The target is 2-amino-4-hydroxy-6-hydroxymethyldihydropteridine diphosphokinase from Armatimonadota.

Target sequence: MATAYLGLGSNLGDRQSHIIAAIRRLTAPTLTIADVSSIYETEPVGRTPEPVPMYLNCVIRVRTEMSPQELLSHAQSVERAGGRLPTFRWGPRTIDVDVLLYDDLMISTDTLTIPHPRLKERAFVLVPLAELDADLVLPDGSSVSALLEAPHVRSQAIRRLGPVDLALDSVLAGGE

Starting antibody Fv, numbered sequentially along each chain: VH: EVQLVESGGGLIQPGGSLRLSCAASGFTFGDYNMSWVRQAPGKGLEWVSVISWRGNTNYADSVKGRFTISRDNSKNTLYLQMSSLRAEDTAVYYCARQRSRRLDYWGQGTMVTVSS VL: DIQMTQSPFTLSASVGDRVTITCRASQSIYNFLNWYQQKPGKAPKLLIYAADSLQSGVPSRFSGSESGTDFTLTISSLQPEDFATYYCQQSLGIIGTFGQGTKVEIK

All structures and changes in binding described here are computed predictions, and none has been checked by measurement.

What happens when VH N56Y and VL F32N enter the starting design, our first reference? VH N56 in CDR-H2 grazes target D135, while VL F32 in CDR-L1 rests against target A130 and E131.

Prediction: The variant scores far below the reference and is dropped. It cannot be placed reliably on the target. Losing an aromatic ring from a helix surface may be costly, but the bulky tyrosine could also be responsible.

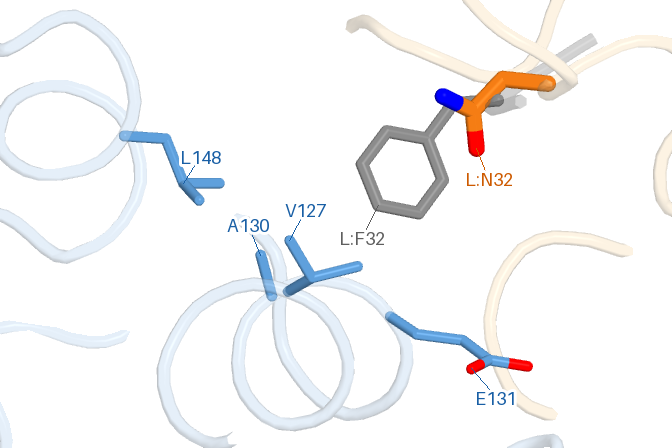
VL F32N beside target V127, A130, E131 and L148, with the old side chain gray, the new one orange and the target's residues blue. Here and below, any dashes link polar atoms that lie close in one sampled model; the text goes by what most predictions agree on, which may be fewer bonds.

How do VH W53F and VL L92Y fare? VH W53 in CDR-H2 lies against target T3 and R61 and hydrogen-bonds to D133. VL L92 in CDR-L3 only skims target S145, L148 and E149.

Prediction: The modelled interface improves, and this variant becomes the reference. VH F53 gives up the hydrogen bond but nestles against target T3, R61 and D133, while VL Y92 reaches target E149 with a hydrogen bond that leucine cannot make. The gain could come from either mutation or both.

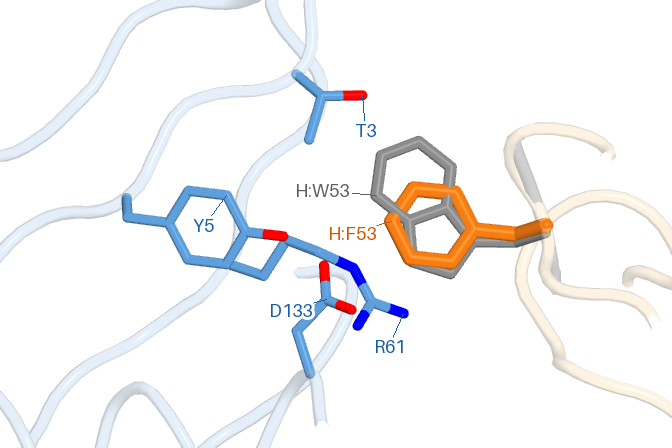
VH W53F with target T3, Y5, R61 and D133.

What follows from VH R101F with VL Y30N? VH R101 in CDR-H3 hydrogen-bonds to the backbone of target A130 and lies along A130, E131 and A134. VL Y30 in CDR-L1 leans on target L148 and hydrogen-bonds to its backbone.

Prediction: The pair is expected to hurt badly and is discarded. No dependable binding arrangement emerges. Phenylalanine lacks arginine's hydrogen-bond donors and asparagine lacks tyrosine's reach, so either loss could matter.

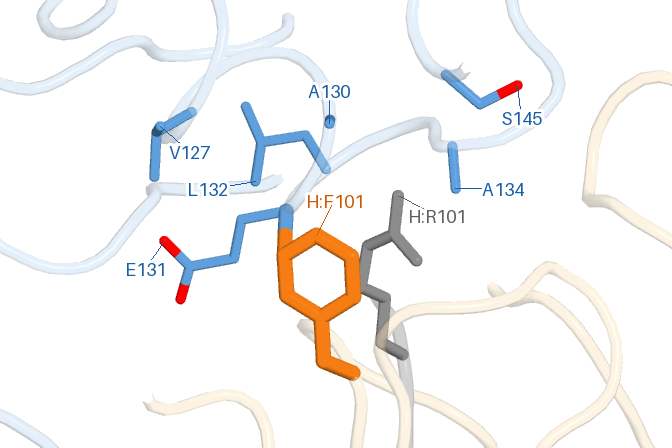
VH R101F with target V127, A130, E131, L132, A134 and S145.

What is the effect of VH D31Q with VH F53N? VH D31 in CDR-H1 has a backbone hydrogen bond with target R61 and sits against R63 in a salt bridge. VH F53 covers target T3, R61 and D133.

Prediction: This variant scores far below the reference, which stays. Its placement is too uncertain to assign contacts. The pair removes both a charge and a ring from neighboring parts of the target's strands, and their effects cannot be separated.

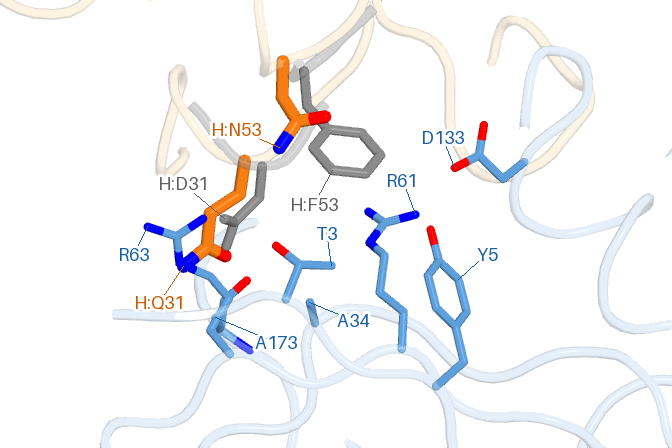
VH F53N and D31Q, laid onto the reference pose, with target T3, Y5, A34, R61, R63, D133 and A173.

What does VH T57P do? This CDR-H2 threonine has no lasting contact with the target.

Prediction: The variant scores above the reference and replaces it. The proline also stays clear of the target, though VL Y30 gains a hydrogen bond to target R154. Proline restricts backbone motion and may steady the loop carrying VH F53 and R54, but the local contacts do not explain the gain.

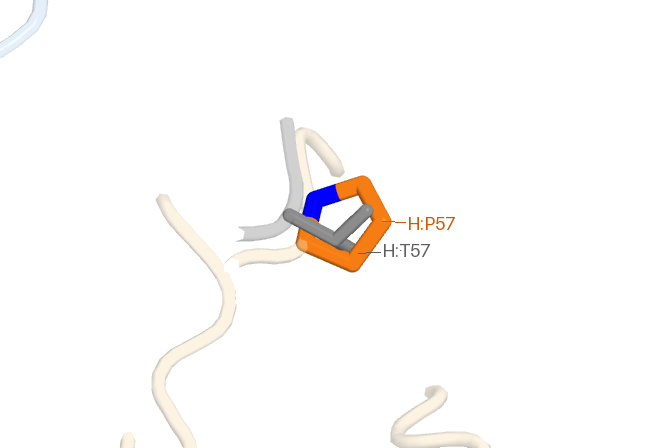
VH T57P, with no target residue close enough to be drawn.

How does the design respond to VH Y32N? This CDR-H1 tyrosine just brushes target A34.

Prediction: The modelled interface holds about level, and the reference is retained. The asparagine makes no persistent contact. Elsewhere, VH R99 gains a hydrogen bond to the backbone of target A34, VL Y30 trades its bond to target R154 for contact with V127, and VL N31 settles against target R160. The ring seems to contribute little at this stage.

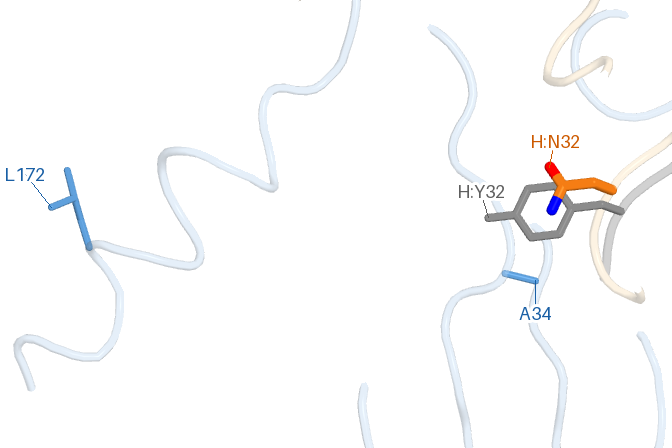
VH Y32N with target A34 and L172.

What comes of VL Y49F? This framework tyrosine makes glancing contact with target R160 and P163.

Prediction: The variant scores about even with the reference and is not adopted. Phenylalanine sits against target P163, a natural nonpolar partner, but neither that contact nor the missing hydroxyl appears to matter much.

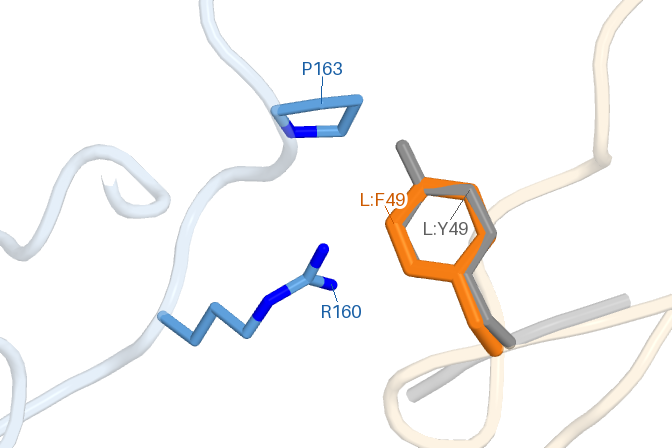
VL Y49F with target R160 and P163.

What happens with VH F27R and VH F53G together? VH F27 in CDR-H1 has no regular target partner, whereas VH F53 rests on target T3 and R61.

Prediction: The modelled interface deteriorates sharply, so neither mutation is kept. The antibody finds no well-defined position. Glycine probably leaves a gap where the ring was, although arginine at VH 27 could also disturb the shape of CDR-H1.

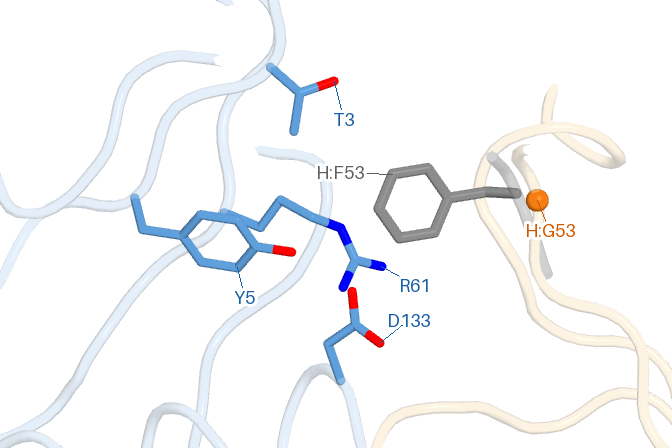
VH F53G with target T3, Y5, R61 and D133.

How about VH F27Y with VH D31G? VH F27 stays largely out of contact. VH D31 touches target A34 and R63, with its salt bridge to R63 and its backbone hydrogen bond with R61.

Prediction: These mutations are expected to hurt considerably and are set aside. VH Y27 only grazes target G174, and VH G31 keeps just a faint contact with target R61. Even the backbone hydrogen bond is gone, perhaps because glycine loosens the loop, though the tyrosine may share the blame.

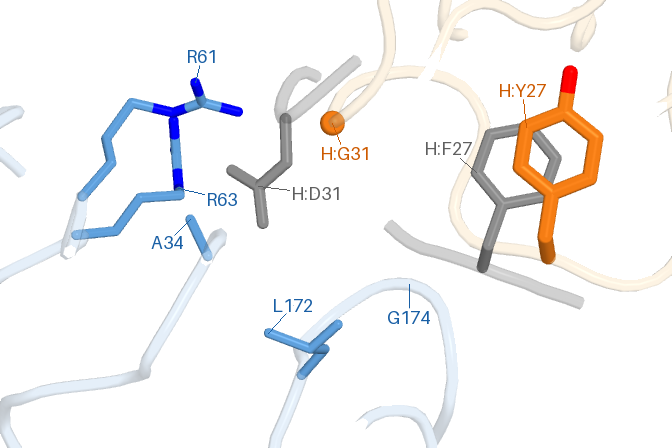
VH D31G and F27Y with target A34, R61, R63, L172 and G174.

What results from VH F53L with VL Y49D? VH F53 lies against target T3 and R61, and VL Y49 skims target R160 and P163.

Prediction: The variant falls far below the reference and is dropped, with no trustworthy placement on the target. Branched leucine may be a poor substitute for a flat ring. Alternatively, a new charge may be unwelcome in the VL framework, even near the target's arginine.

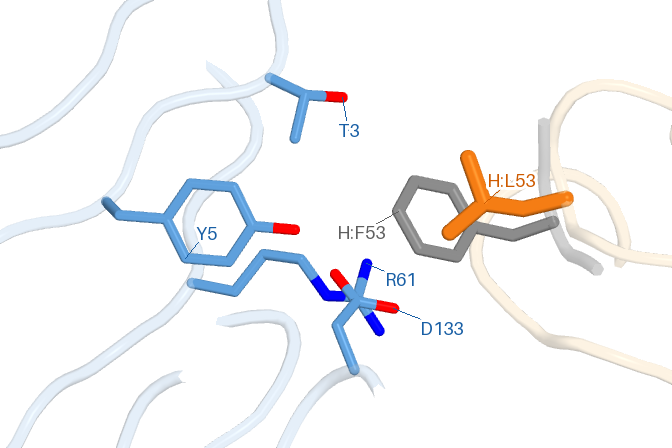
VH F53L, laid onto the reference pose, with target T3, Y5, R61 and D133.

What does VL D52S change? This CDR-L2 aspartate forms a salt bridge with target R160.

Prediction: It is expected to make little difference, and the reference stands. Serine only brushes target R160, but VL N31 moves against that arginine and hydrogen-bonds to target Y40. VL Y30 again exchanges its bond to target R154 for contact with V127. Either these adjustments compensate or the salt bridge is worth little.

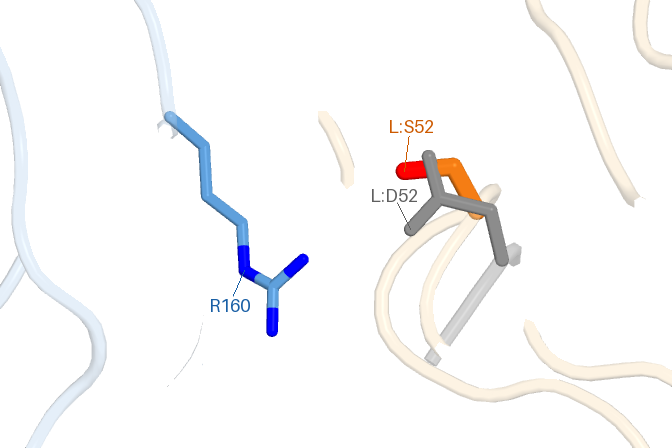
VL D52S with target R160.

How does VH F53Y fare on its own? It adds a hydroxyl to the ring that rests on target T3 and R61.

Prediction: The modelled interface deteriorates markedly, and phenylalanine stays. Tyrosine preserves the ring contacts and hydrogen-bonds to target Y5 and D133, while VH S100 gains contact with target E131. However, VH R54 loses its hydrogen bond to target Y5. The hydroxyl may displace a better partner, so extra hydrogen bonds need not mean stronger predicted binding.

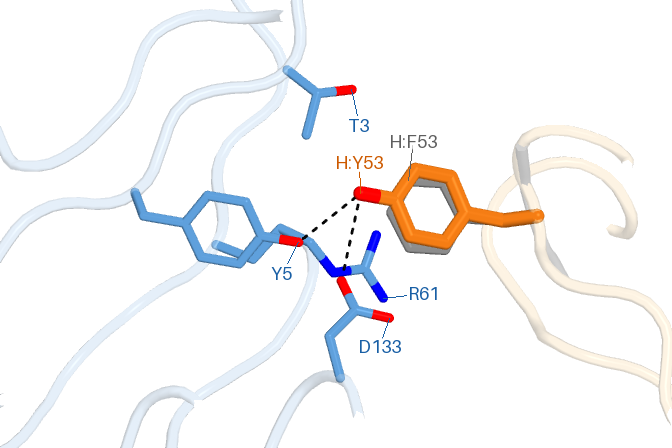
VH F53Y with target T3, Y5, R61 and D133.

What follows from VH Y32W with VH N56D? The tyrosine lightly touches target A34, and the asparagine lightly touches target D135.

Prediction: The variant scores far below the reference and is not carried forward. Tryptophan finds no stable contact, and VH D56 puts a negative charge near target D135. The antibody shifts, losing the close fit of VH D31 against target R63 and the hydrogen bonds from VH R54 to target Y5 and VL Y30 to target R154. Charge repulsion is a plausible cause, though the larger ring may contribute.

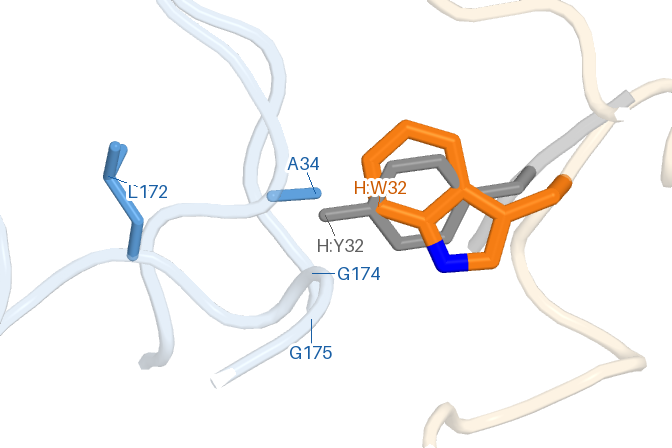
VH Y32W with target A34, L172, G174 and G175.

What is the effect of VH N58H with VL N31F? VH N58 in CDR-H2 grazes target D135, and VL N31 in CDR-L1 grazes target R160.

Prediction: The pair is expected to help and becomes the reference. VH H58 lies against target D135 and hydrogen-bonds to it. VL F31 fits against target Y40, V127 and R160, and VL Y30 gains close contact with target R154. Both larger side chains seem to fill underused space with suitable chemistry, but their separate contributions are unknown.

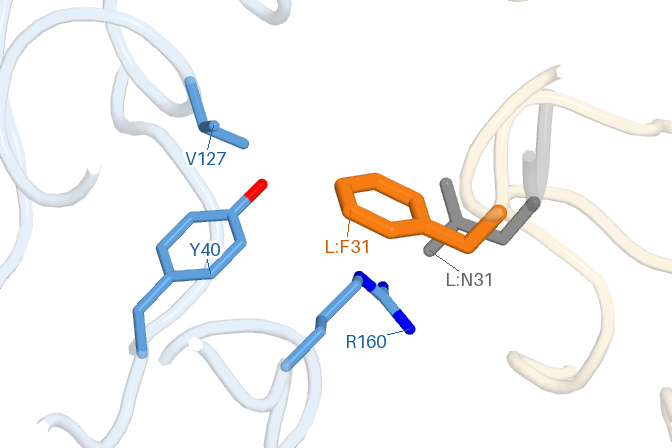
VL N31F with target Y40, V127 and R160.

What happens with VH G26A? This CDR-H1 glycine skims target G174 and G175 near the end of the target chain.

Prediction: The variant scores much like the reference, which is kept. Alanine still only brushes target G174, while VL Y30 gains a hydrogen bond to the backbone of target L148. A methyl group at this edge seems to offer little.

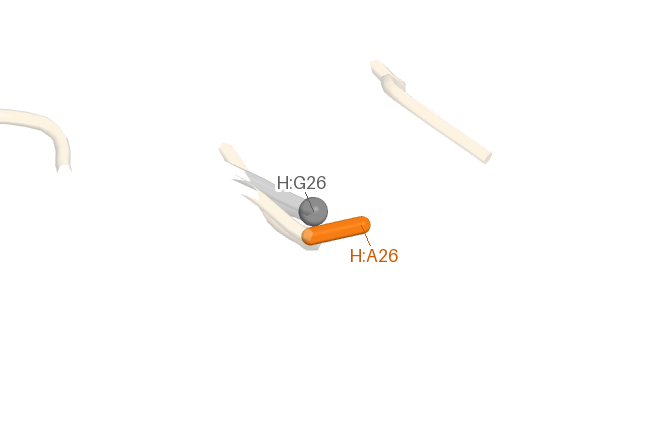
VH G26A, with no target residue close enough to be drawn.

How does VH D31N compare? The aspartate touches target R63 and A173, with a salt bridge to R63 and a backbone hydrogen bond with R61.

Prediction: The modelled interface fares about the same, and the aspartate remains. Asparagine keeps the backbone hydrogen bond but loses the other contacts, and VH R54 loses a salt bridge with target D135. Set beside the pairs containing glutamine or glycine at VH 31, this suggests that size and backbone geometry may matter more than charge.

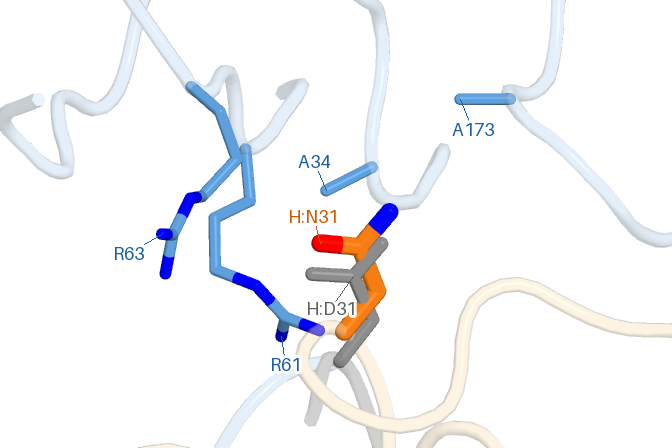
VH D31N with target A34, R61, R63 and A173.

What comes of VH F53D with VL D52Y? VH F53 covers target T3, R61 and D133, and VL D52 forms a salt bridge with target R160.

Prediction: The variant scores far below the reference and is dropped. No reliable complex emerges. Since serine is tolerated at VL 52, the lost salt bridge is an unlikely explanation by itself. Replacing the VH ring with a negative charge near target D133 is more suspect, although tyrosine's bulk could also interfere.

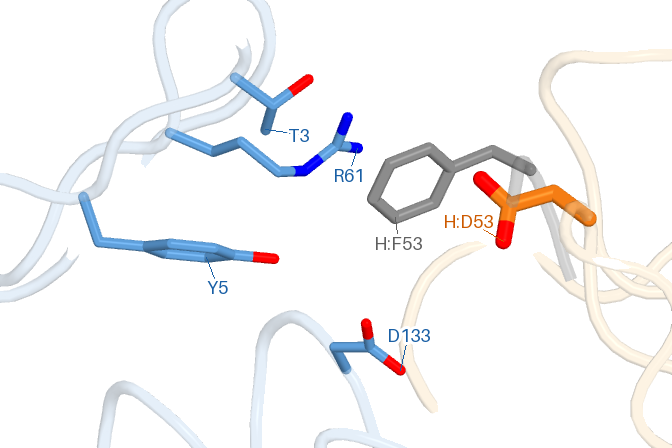
VH F53D with target T3, Y5, R61 and D133.

The best design overall carries VH W53F, T57P and N58H with VL N31F and L92Y. It scores far above the starting design, and its interface is modelled with confidence.

Final sequence: VH: EVQLVESGGGLIQPGGSLRLSCAASGFTFGDYNMSWVRQAPGKGLEWVSVISFRGNPHYADSVKGRFTISRDNSKNTLYLQMSSLRAEDTAVYYCARQRSRRLDYWGQGTMVTVSS VL: DIQMTQSPFTLSASVGDRVTITCRASQSIYFFLNWYQQKPGKAPKLLIYAADSLQSGVPSRFSGSESGTDFTLTISSLQPEDFATYYCQQSYGIIGTFGQGTKVEIK

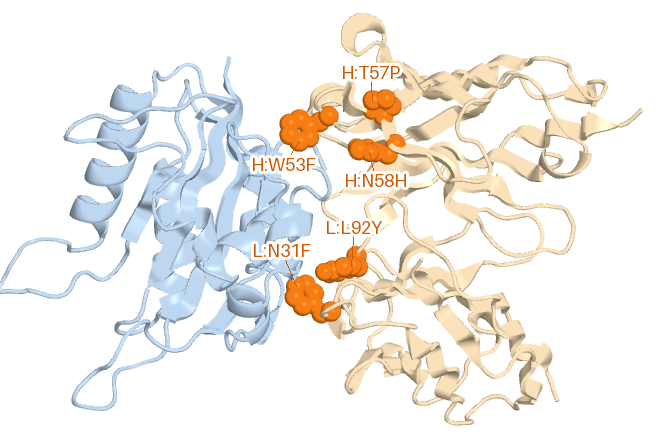
The whole final complex, with the target pale blue, the binder pale orange and side chains that differ from the start as orange spheres.

For this target, the predictions favor phenylalanine at VH 53 against target T3, R61 and D133, with VH R54 free to hydrogen-bond to target Y5. Around the target's acidic D133–D135 loop they favor positive or hydrogen-bond-donating side chains, supplied by VH R54 and H58, with proline nearby at VH 57. VH 31 suits aspartate or asparagine, preserving the backbone hydrogen bond with target R61. CDR-H3 keeps VH R101 along target A130, E131 and A134, with VH R99 and S100 engaging target D35.

In VL, the favored design uses aromatic side chains: Y30 against target R154, F31 against Y40, V127 and R160, F32 against E131, and Y92 hydrogen-bonded to E149. Support for each of these comes from paired mutations. The salt bridges made by VH D31 and VL D52 each appear dispensable.

The clearest single change to avoid is tyrosine at VH 53. With less certainty, because the mutations came in pairs, the predictions also disfavor nonaromatic residues there, aspartate or tyrosine at VH 56, glycine or glutamine at VH 31, and giving up VH R101 or the rings at VL 30 and 32.